The target is a gamma-glutamylcyclotransferase family protein from the nematode group Rhabditomorpha, and the sequence used here may represent a single domain of it.

Target sequence: MCPRLPIRVFVYGTLKRGEPNANVLTTTDGQHRFIGEGRTKVPYPLIVASKYNIPFVLNEPGKGYQIQGEVYEIDNVKLTILDALEAYPTLYWRQEEKILMSNNTETTAWIYLMRKWRPDIYEHATPMMSNYSSKCDHGREYVVRYVRAKDILEDDYNLYADIQGDDPADPVSKAASRAKAINDRKYPS

The site is built from several helices and their adjoining loops, and it mixes hydrophobic patches with charged side chains. Against it sits a minibinder of 67 residues.

Starting binder sequence: MTALEKLQQIQELLKEERELIKEAGEQVPDDKDAQDKILVLDINHYNSVLIVMMAKEDVEKYNKRQQ

Predicted starting complex, target first:
């Protein structure tokens, strides 16, 4: 049997060890193996935003910081669970990124990030950060899925509008695509 | 019944499901296998909530284009 799992994922938010959703990686169906800590090779904005204080990376490569996080190896069963948790592809998008590991190696891993966001997202977010903690003094306590689901269901609250807006930032989305092409040439695999 | 009204009915069923998931988990606090499956059910329920919200928005846009 192959001891190595086929997929690497980089987690930077609530899925990290000691964070509110860490048990999704460790206790649900599918296989996982912790590889180590690292940071994205390319800098990105990481903010805490929305009514529910969700941490997310915006797909604006070259802006912000090299994001600190953790790499896991997982199987396809676990990836399906993570895709459901992140509501990929409607809420989060995922793409492969180079990760600089703390042991001085480099790997490629999937990262979940936002490719659409409301134009004024930064006006209602924390400053950009390099490392997320749900217990940190950013003043934005994470709101769990139960509360979030109840608000959406009972109050007809539109989470997508709160994050993505009615007219998502098409110029930013196009700029992010152009920036990715530039970064792929600048940071070749 | 319109598409939007059908999606609203699905939303009402999701409200009931949300509470049933919570109650089921509370009845088996020491059963790790059950808790793990209920967690996956909770995640999938949340995904369904988001999808219904998105589907309602898409139907509203379609209806506007037909006016």
């Amino acid at each position: 049997m192959c001891p190595r799992l086929p997929i690497r994922v980089f987690v930077y938010g609530t899925l990290k060890r000691g964070e509110p959703n860490a048990n999704v990686l460790t206790t649900t169906d599918g296989q996982h193996r912790f590889i180590g800590e690292g940071r994205t090779k390319v800098p990105y904005p990481l903010i805490v935003a929305s009514k529910y204080n969700i941490p997310f990376v915006l797909n604006e490569p070259g802006k912000g910081y090299q994001i600190q996080g953790e790499v896991y190896e997982i199987d396809n069963v676990k990836l399906t669970i993570l895709d459901a948790l992140e509501a990929y592809p409607t809420l989060y998008w995922r793409q492969e990124e180079k990760i600089l590991m703390s042991n001085n190696t480099e790997t490629t891993a999937w990262i979940y990030l936002m490719r659409k966001w409301r134009p004024d997202i930064y006006e209602h977010a924390t400053p950009m950060m390099s490392n997320y903690s749900s217990k940190c003094d950013h003043g934005r306590e994470y709101v769990v899925r139960y509360v979030r689901a109840k608000d959406i269901l009972e109050d007809d609250y539109n989470l997508y509008a709160d994050i993505q807006g009615d007219d998502p930032a098409d110029p930013v989305s196009k700029a992010a695509s152009r920036a990715k092409a530039i970064n792929d040439r600048k940071y070749p695999s | 019944m319109t598409a939007l009204e059908k999606l609203q009915q699905i939303q009402e069923l999701l409200k009931e499901e949300r509470e049933l998931i919570k109650e089921a988990g509370e009845q088996v606090p020491d059963d790790k296998d059950a808790q793990d499956k209920i967690l996956v059910l909770d995640i999938n329920h949340y995904n369904s909530v988001l999808i219904v919200m998105m589907a309602k928005e898409d139907v509203e846009k379609y209806n506007k284009r037909q006016q």

Every structure and binding effect described here is computed, and none is measured in a laboratory. In the starting model, binder helix 1 lies along the target helix that carries Y146 and L153. Binder helix 2 covers more ground, running from target T27, T28 and D29, past A84, L85 and R145, to T90 and Y160. Each candidate makes one change to the binder and is compared with the parent sequence, meaning the best design so far.

The thing to know about I43L is that it is predicted to weaken the interaction with the target. Binder I43, on helix 2, nestles against target V24, A84 and L85, whereas the leucine candidate cannot be placed on the target with confidence. The two side chains match in size and are similarly hydrophobic, so the likely issue is shape: isoleucine branches at the beta carbon, leucine one carbon further out. The parent sequence keeps I43.

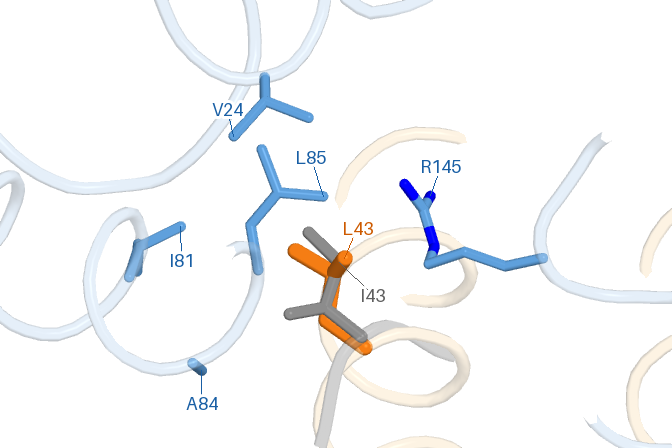
Binder change I43L beside target V24, A84 and L85, with the old side chain in gray, the new one in orange and target residues in blue. Dashes in these pictures mark polar contacts in a single prediction; some don't hold up in repeat predictions, and the text doesn't count them.

What happens to predicted binding with E57D is that it stays about where it was. Binder E57, late in helix 2, only grazes target N158, and the shorter aspartate forms a hydrogen bond to it. An exposed hydrogen bond competes with water, which may be why it brings no clear benefit. The change is not carried forward.

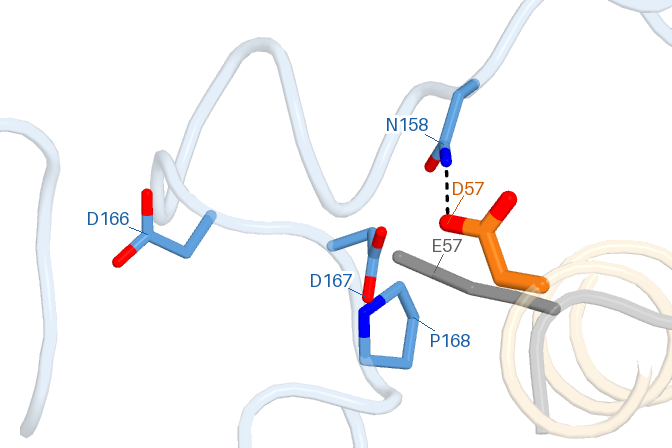
Binder change E57D near target N158, D166, D167 and P168.

Candidate L14T, assessed against the target, shows a loss in predicted affinity. Binder L14, on helix 1, rests against target L153, and with threonine no reliable bound arrangement emerges. Threonine is shorter, more polar and less comfortable in a helix, so it could compromise both the hydrophobic contact and the helix that presents it. L14 stays.

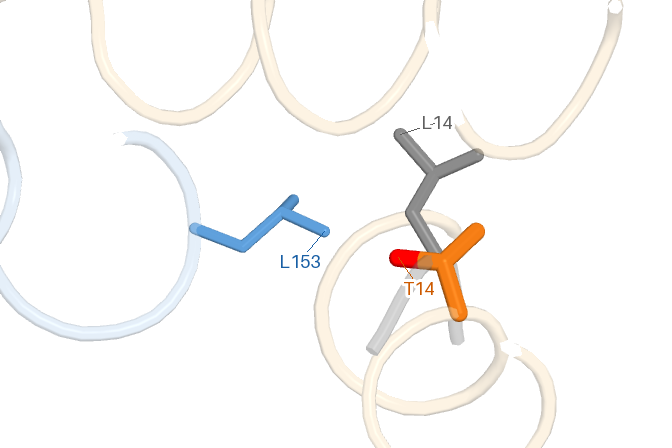
Binder change L14T next to target L153, with the candidate overlaid on the parent's pose.

The point about N44D is that it weakens the modelled interaction. Binder N44, on helix 2, makes only glancing contact with target A84, yet the aspartate version has no well-defined place on the target. So small a contact does not explain the loss, although a new negative charge near the interface could be costly to shield from water. The parent sequence retains N44.

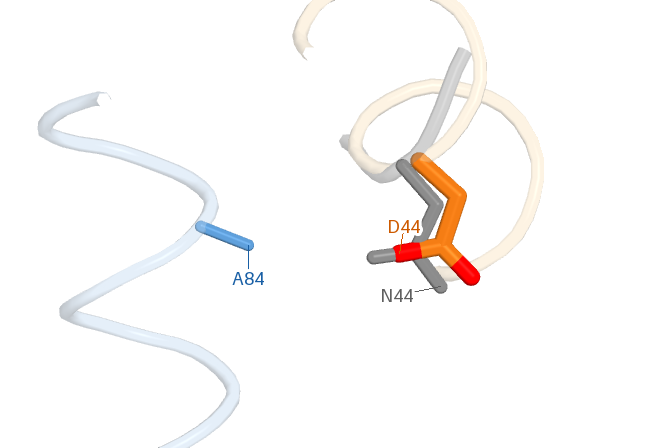
Binder change N44D next to target A84, with the candidate overlaid on the parent's pose.

With K37N, what happens to computed binding is that it goes down. Binder K37, early in helix 2, forms a salt bridge with D29 in a target loop. Asparagine has neither the charge nor the reach of lysine, and the modelled complex becomes uncertain. Loss of the charge pair is the natural inference, and K37 is kept.

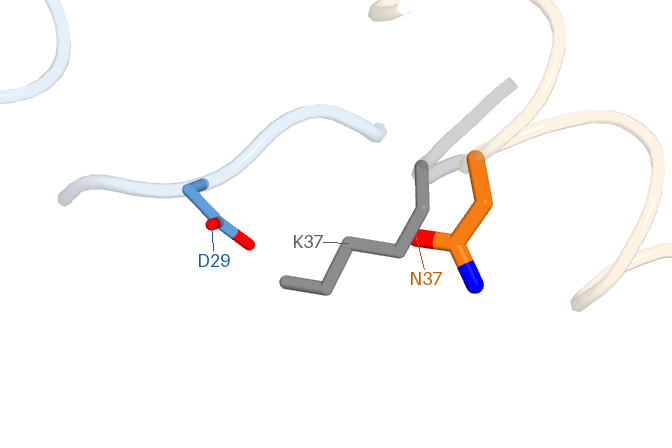
Binder change K37N beside target D29.

Candidate M53T, set against the target, shows essentially no change in predicted affinity. Binder M53, on helix 2, lies across target I152, N158, L159 and Y160, while threonine touches target D156 instead. Elsewhere, binder Y46 gains contact with target A149, binder Q11 loses its hydrogen bond to the target L153 backbone, and binder K15 leaves target E154. The interface seems able to resettle around the smaller residue, but without advantage, so M53 remains.

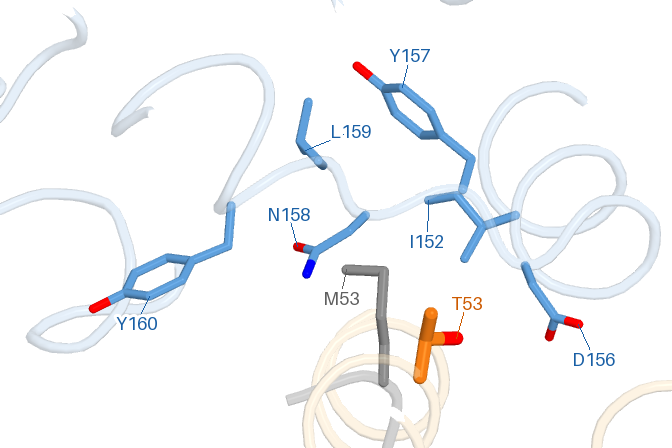
Binder change M53T among target I152, D156, N158, L159 and Y160.

The thing to know about V40T is that it leaves the predicted interaction much as it was. Binder V40, on helix 2, leans on target T28, whereas threonine just brushes T28 and D29. Threonine has nearly the shape of valine, with a hydroxyl replacing one methyl, and this spot apparently tolerates the added polarity. The parent sequence is unchanged.

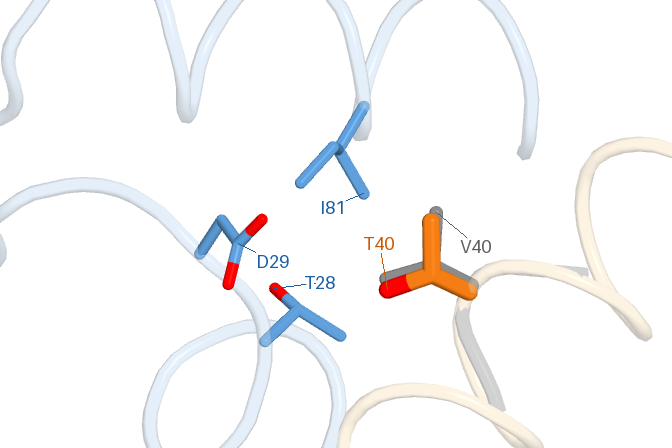
Binder change V40T near target T28, D29 and I81.

What happens to modelled binding with E19D is that it more or less stays put. Binder E19, on helix 1, makes a hydrogen bond to target Y146, and aspartate does the same despite being one methylene shorter. Keeping both the charge and the bond probably accounts for the tie, and E19 stays.

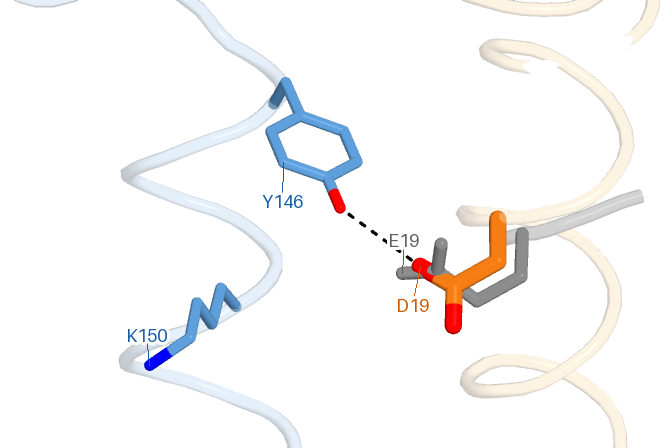
Binder change E19D beside target Y146 and K150.

Candidate I43M, judged against the target, gives a loss in computed affinity. Where isoleucine fits against target V24, A84 and L85, methionine yields no dependable model of the complex. It is hydrophobic but unbranched and flexible, so, as with leucine, hydrophobicity alone appears insufficient at this position. The change is dropped.

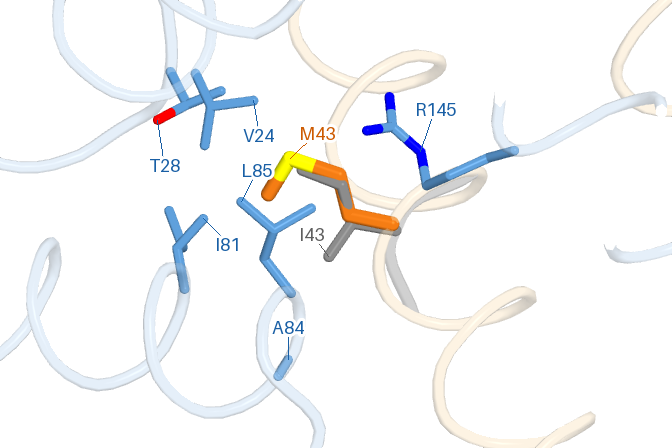
Binder change I43M among target V24, I81, A84 and L85, with the candidate overlaid on the parent's pose.

The point about M54Y is that it has little effect on the predicted interaction. Binder M54, on helix 2, contacts target T90 and Y160, and tyrosine keeps both partners, although binder Q11 loses its hydrogen bond to the target L153 backbone. There seems to be room for a ring here but no net reward for it. M54 is retained.

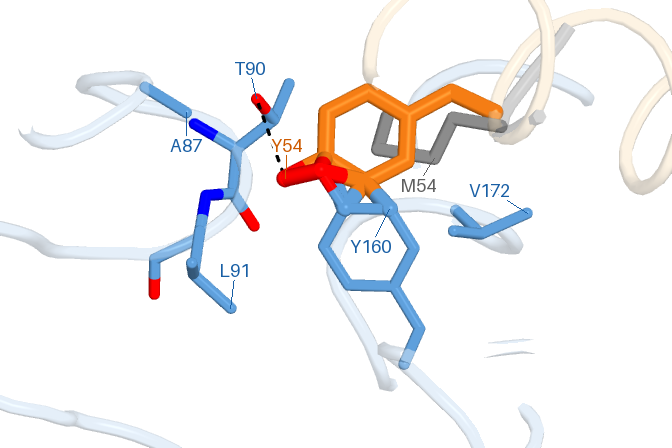
Binder change M54Y near target A87, T90 and Y160, with the parent overlaid on the candidate's pose.

With I43Y, what happens to predicted binding is that it falls. The contacts of isoleucine with target V24, A84 and L85 give way to a binder whose placement is unresolved. A large ring with a polar tip is plausibly hard to accommodate there. Leucine, methionine and tyrosine all do worse, which suggests that this patch prefers the compact, beta-branched shape of isoleucine, and I43 again stays.

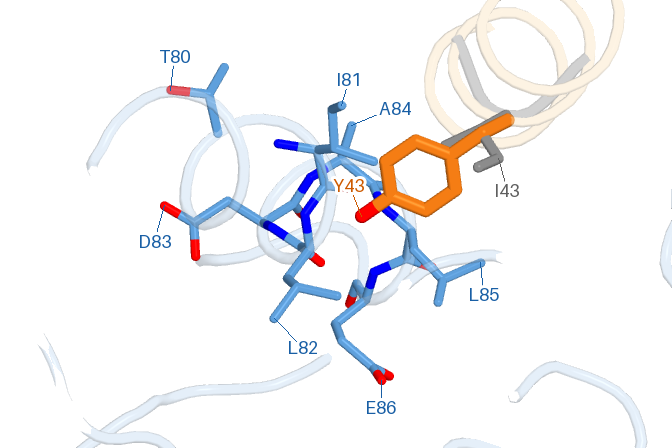
Binder change I43Y beside target I81, A84 and L85, with the candidate overlaid on the parent's pose.

Candidate D42L, assessed against the target, shows a drop in expected affinity. Binder D42, on helix 2, forms a salt bridge with target R145, and with leucine the binder finds no convincing position. A hydrocarbon side chain offers arginine neither a countercharge nor a hydrogen bond acceptor, which probably explains the loss. The parent sequence keeps D42.

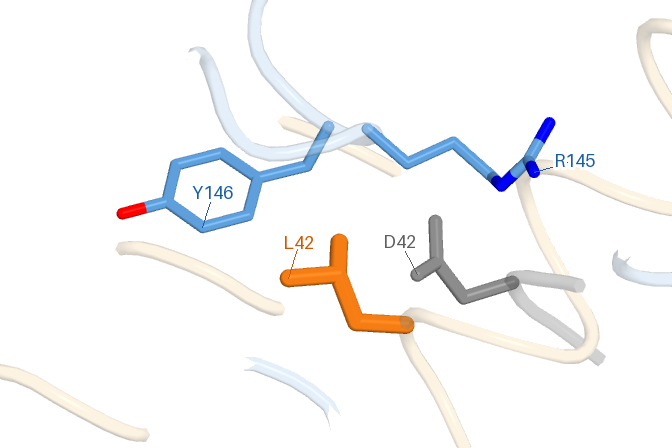
Binder change D42L beside target R145 and Y146.

The thing to know about Y46Q is that it weakens the computed interaction. Binder Y46, on helix 2, lies against target R145 and R148 and also makes a hydrogen bond to R148. With glutamine, the model no longer settles on a trustworthy complex. Glutamine can form hydrogen bonds too, so the missing ingredient may be the broad aromatic face, a good partner for arginine side chains. Y46 stays.

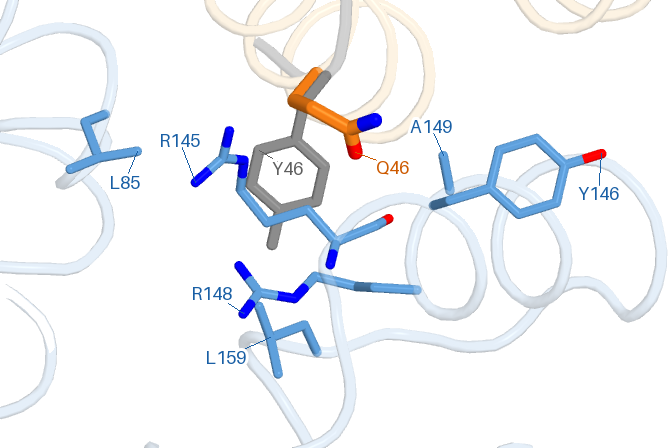
Binder change Y46Q near target R145, R148 and A149.

What happens to predicted binding with L50N is that it goes up, and by a large margin. On helix 2, the old leucine and the new asparagine both touch target Y160, so the visible differences lie elsewhere. Binder R18 and Y46 gain contact with target A149, and Y46 also reaches target I152, while binder K15 parts from target E154 and binder M53 from target Y160. One reading is that the smaller, polar residue lets the binder seat better against the target helix, though the contacts do not fully explain a gain this large. This candidate becomes the parent sequence.

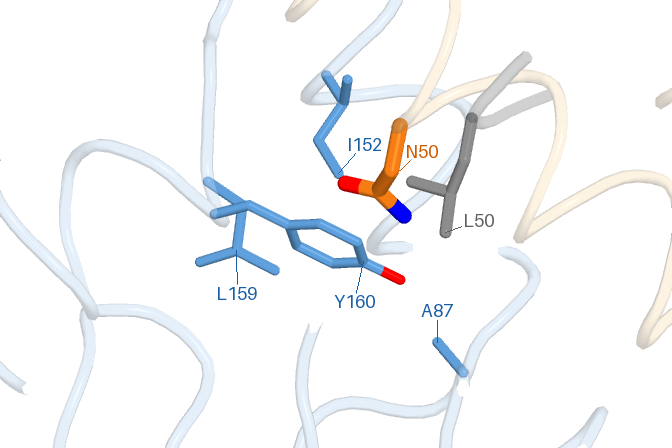
Binder change L50N among target A87, I152, L159 and Y160.

Candidate I51Y, built on that parent and set against the target, shows a gain in predicted affinity. Binder I51, on helix 2, has no consistent contact with the target. Tyrosine extends to T90 in a target loop, resting against it and forming a hydrogen bond. The longer side chain with its polar tip probably helps by bringing an idle position into the interface. The parent sequence now carries L50N/I51Y.

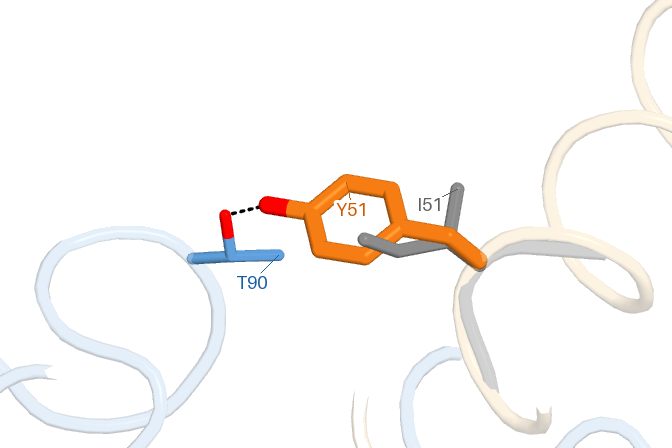
Binder change I51Y beside target T90.

The point about R18L is that it is predicted to strengthen the interaction. Binder R18, on helix 1, contacts target Y146 and A149, and leucine keeps both while adding target K150. Leucine suits the nonpolar surface offered by a ring, a methyl group and the stem of a lysine, and removing a positive charge near K150 may also relieve repulsion. The parent sequence becomes R18L/L50N/I51Y.

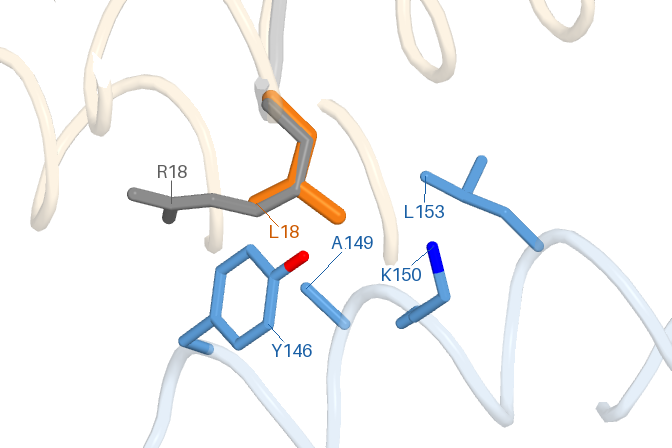
Binder change R18L among target Y146, A149, K150 and L153.

With Q11K, what happens to computed binding is that it holds roughly steady. In the parent sequence, binder Q11 on helix 1 makes hydrogen bonds to the target L153 backbone and to target D156. Lysine instead lies against D156 and forms a salt bridge with it, while binder L14 loses its contact with target L153. The gains and losses appear to cancel, and Q11 is kept.

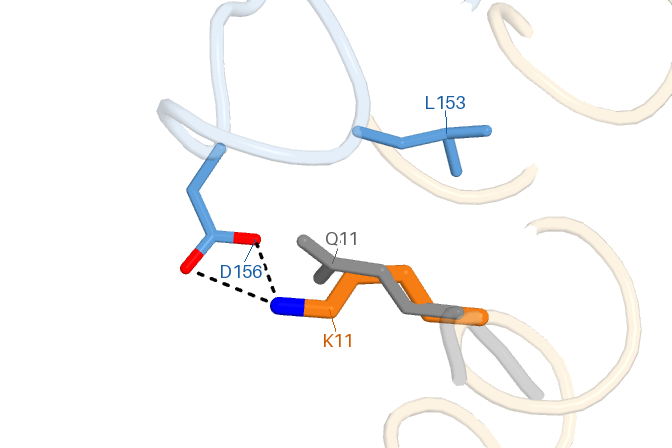
Binder change Q11K beside target L153 and D156.

The best design overall is R18L/L50N/I51Y. It is predicted to bind far better than the starting design, and its interface is modelled with confidence.

Final binder sequence: MTALEKLQQIQELLKEELELIKEAGEQVPDDKDAQDKILVLDINHYNSVNYVMMAKEDVEKYNKRQQ

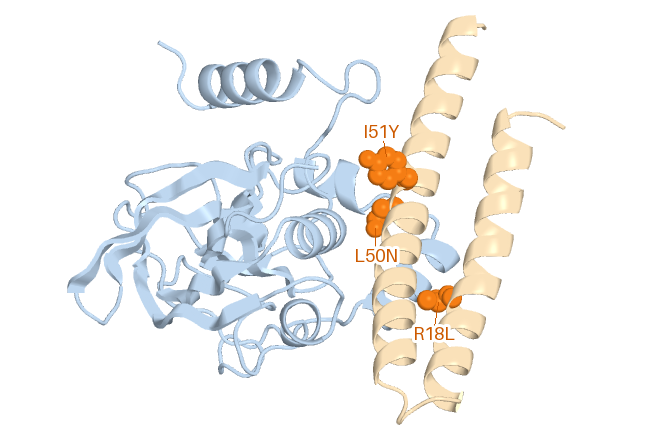
The whole final complex, with the target in pale blue, the binder in pale orange and the changed side chains L18, N50 and Y51 as orange spheres.

Against this target, the predictions favor a binder whose helix 2 matches each patch with a particular chemistry. They call for isoleucine at binder position 43 against target V24, A84 and L85, and tyrosine at 46 against target R145 and R148. They also favor a positive charge at binder position 37 for target D29 and a negative one at 42 for target R145. Further along the binder, the small, polar asparagine is strongly preferred to leucine at 50, beside target Y160, and tyrosine at 51 has the reach to engage target T90. On helix 1, the preference is for leucine at both 14 and 18, facing the target stretch from Y146 to L153.

Binder positions 11, 19, 40, 53, 54 and 57 each tolerate the one alternative tried, with no clear predicted gain even where a new hydrogen bond or salt bridge appears. What the predictions advise against is reshaping or enlarging the binder side chain at 43, giving up the ring at 46, neutralizing 37 or 42, placing an acid at 44, or putting a short polar residue at 14.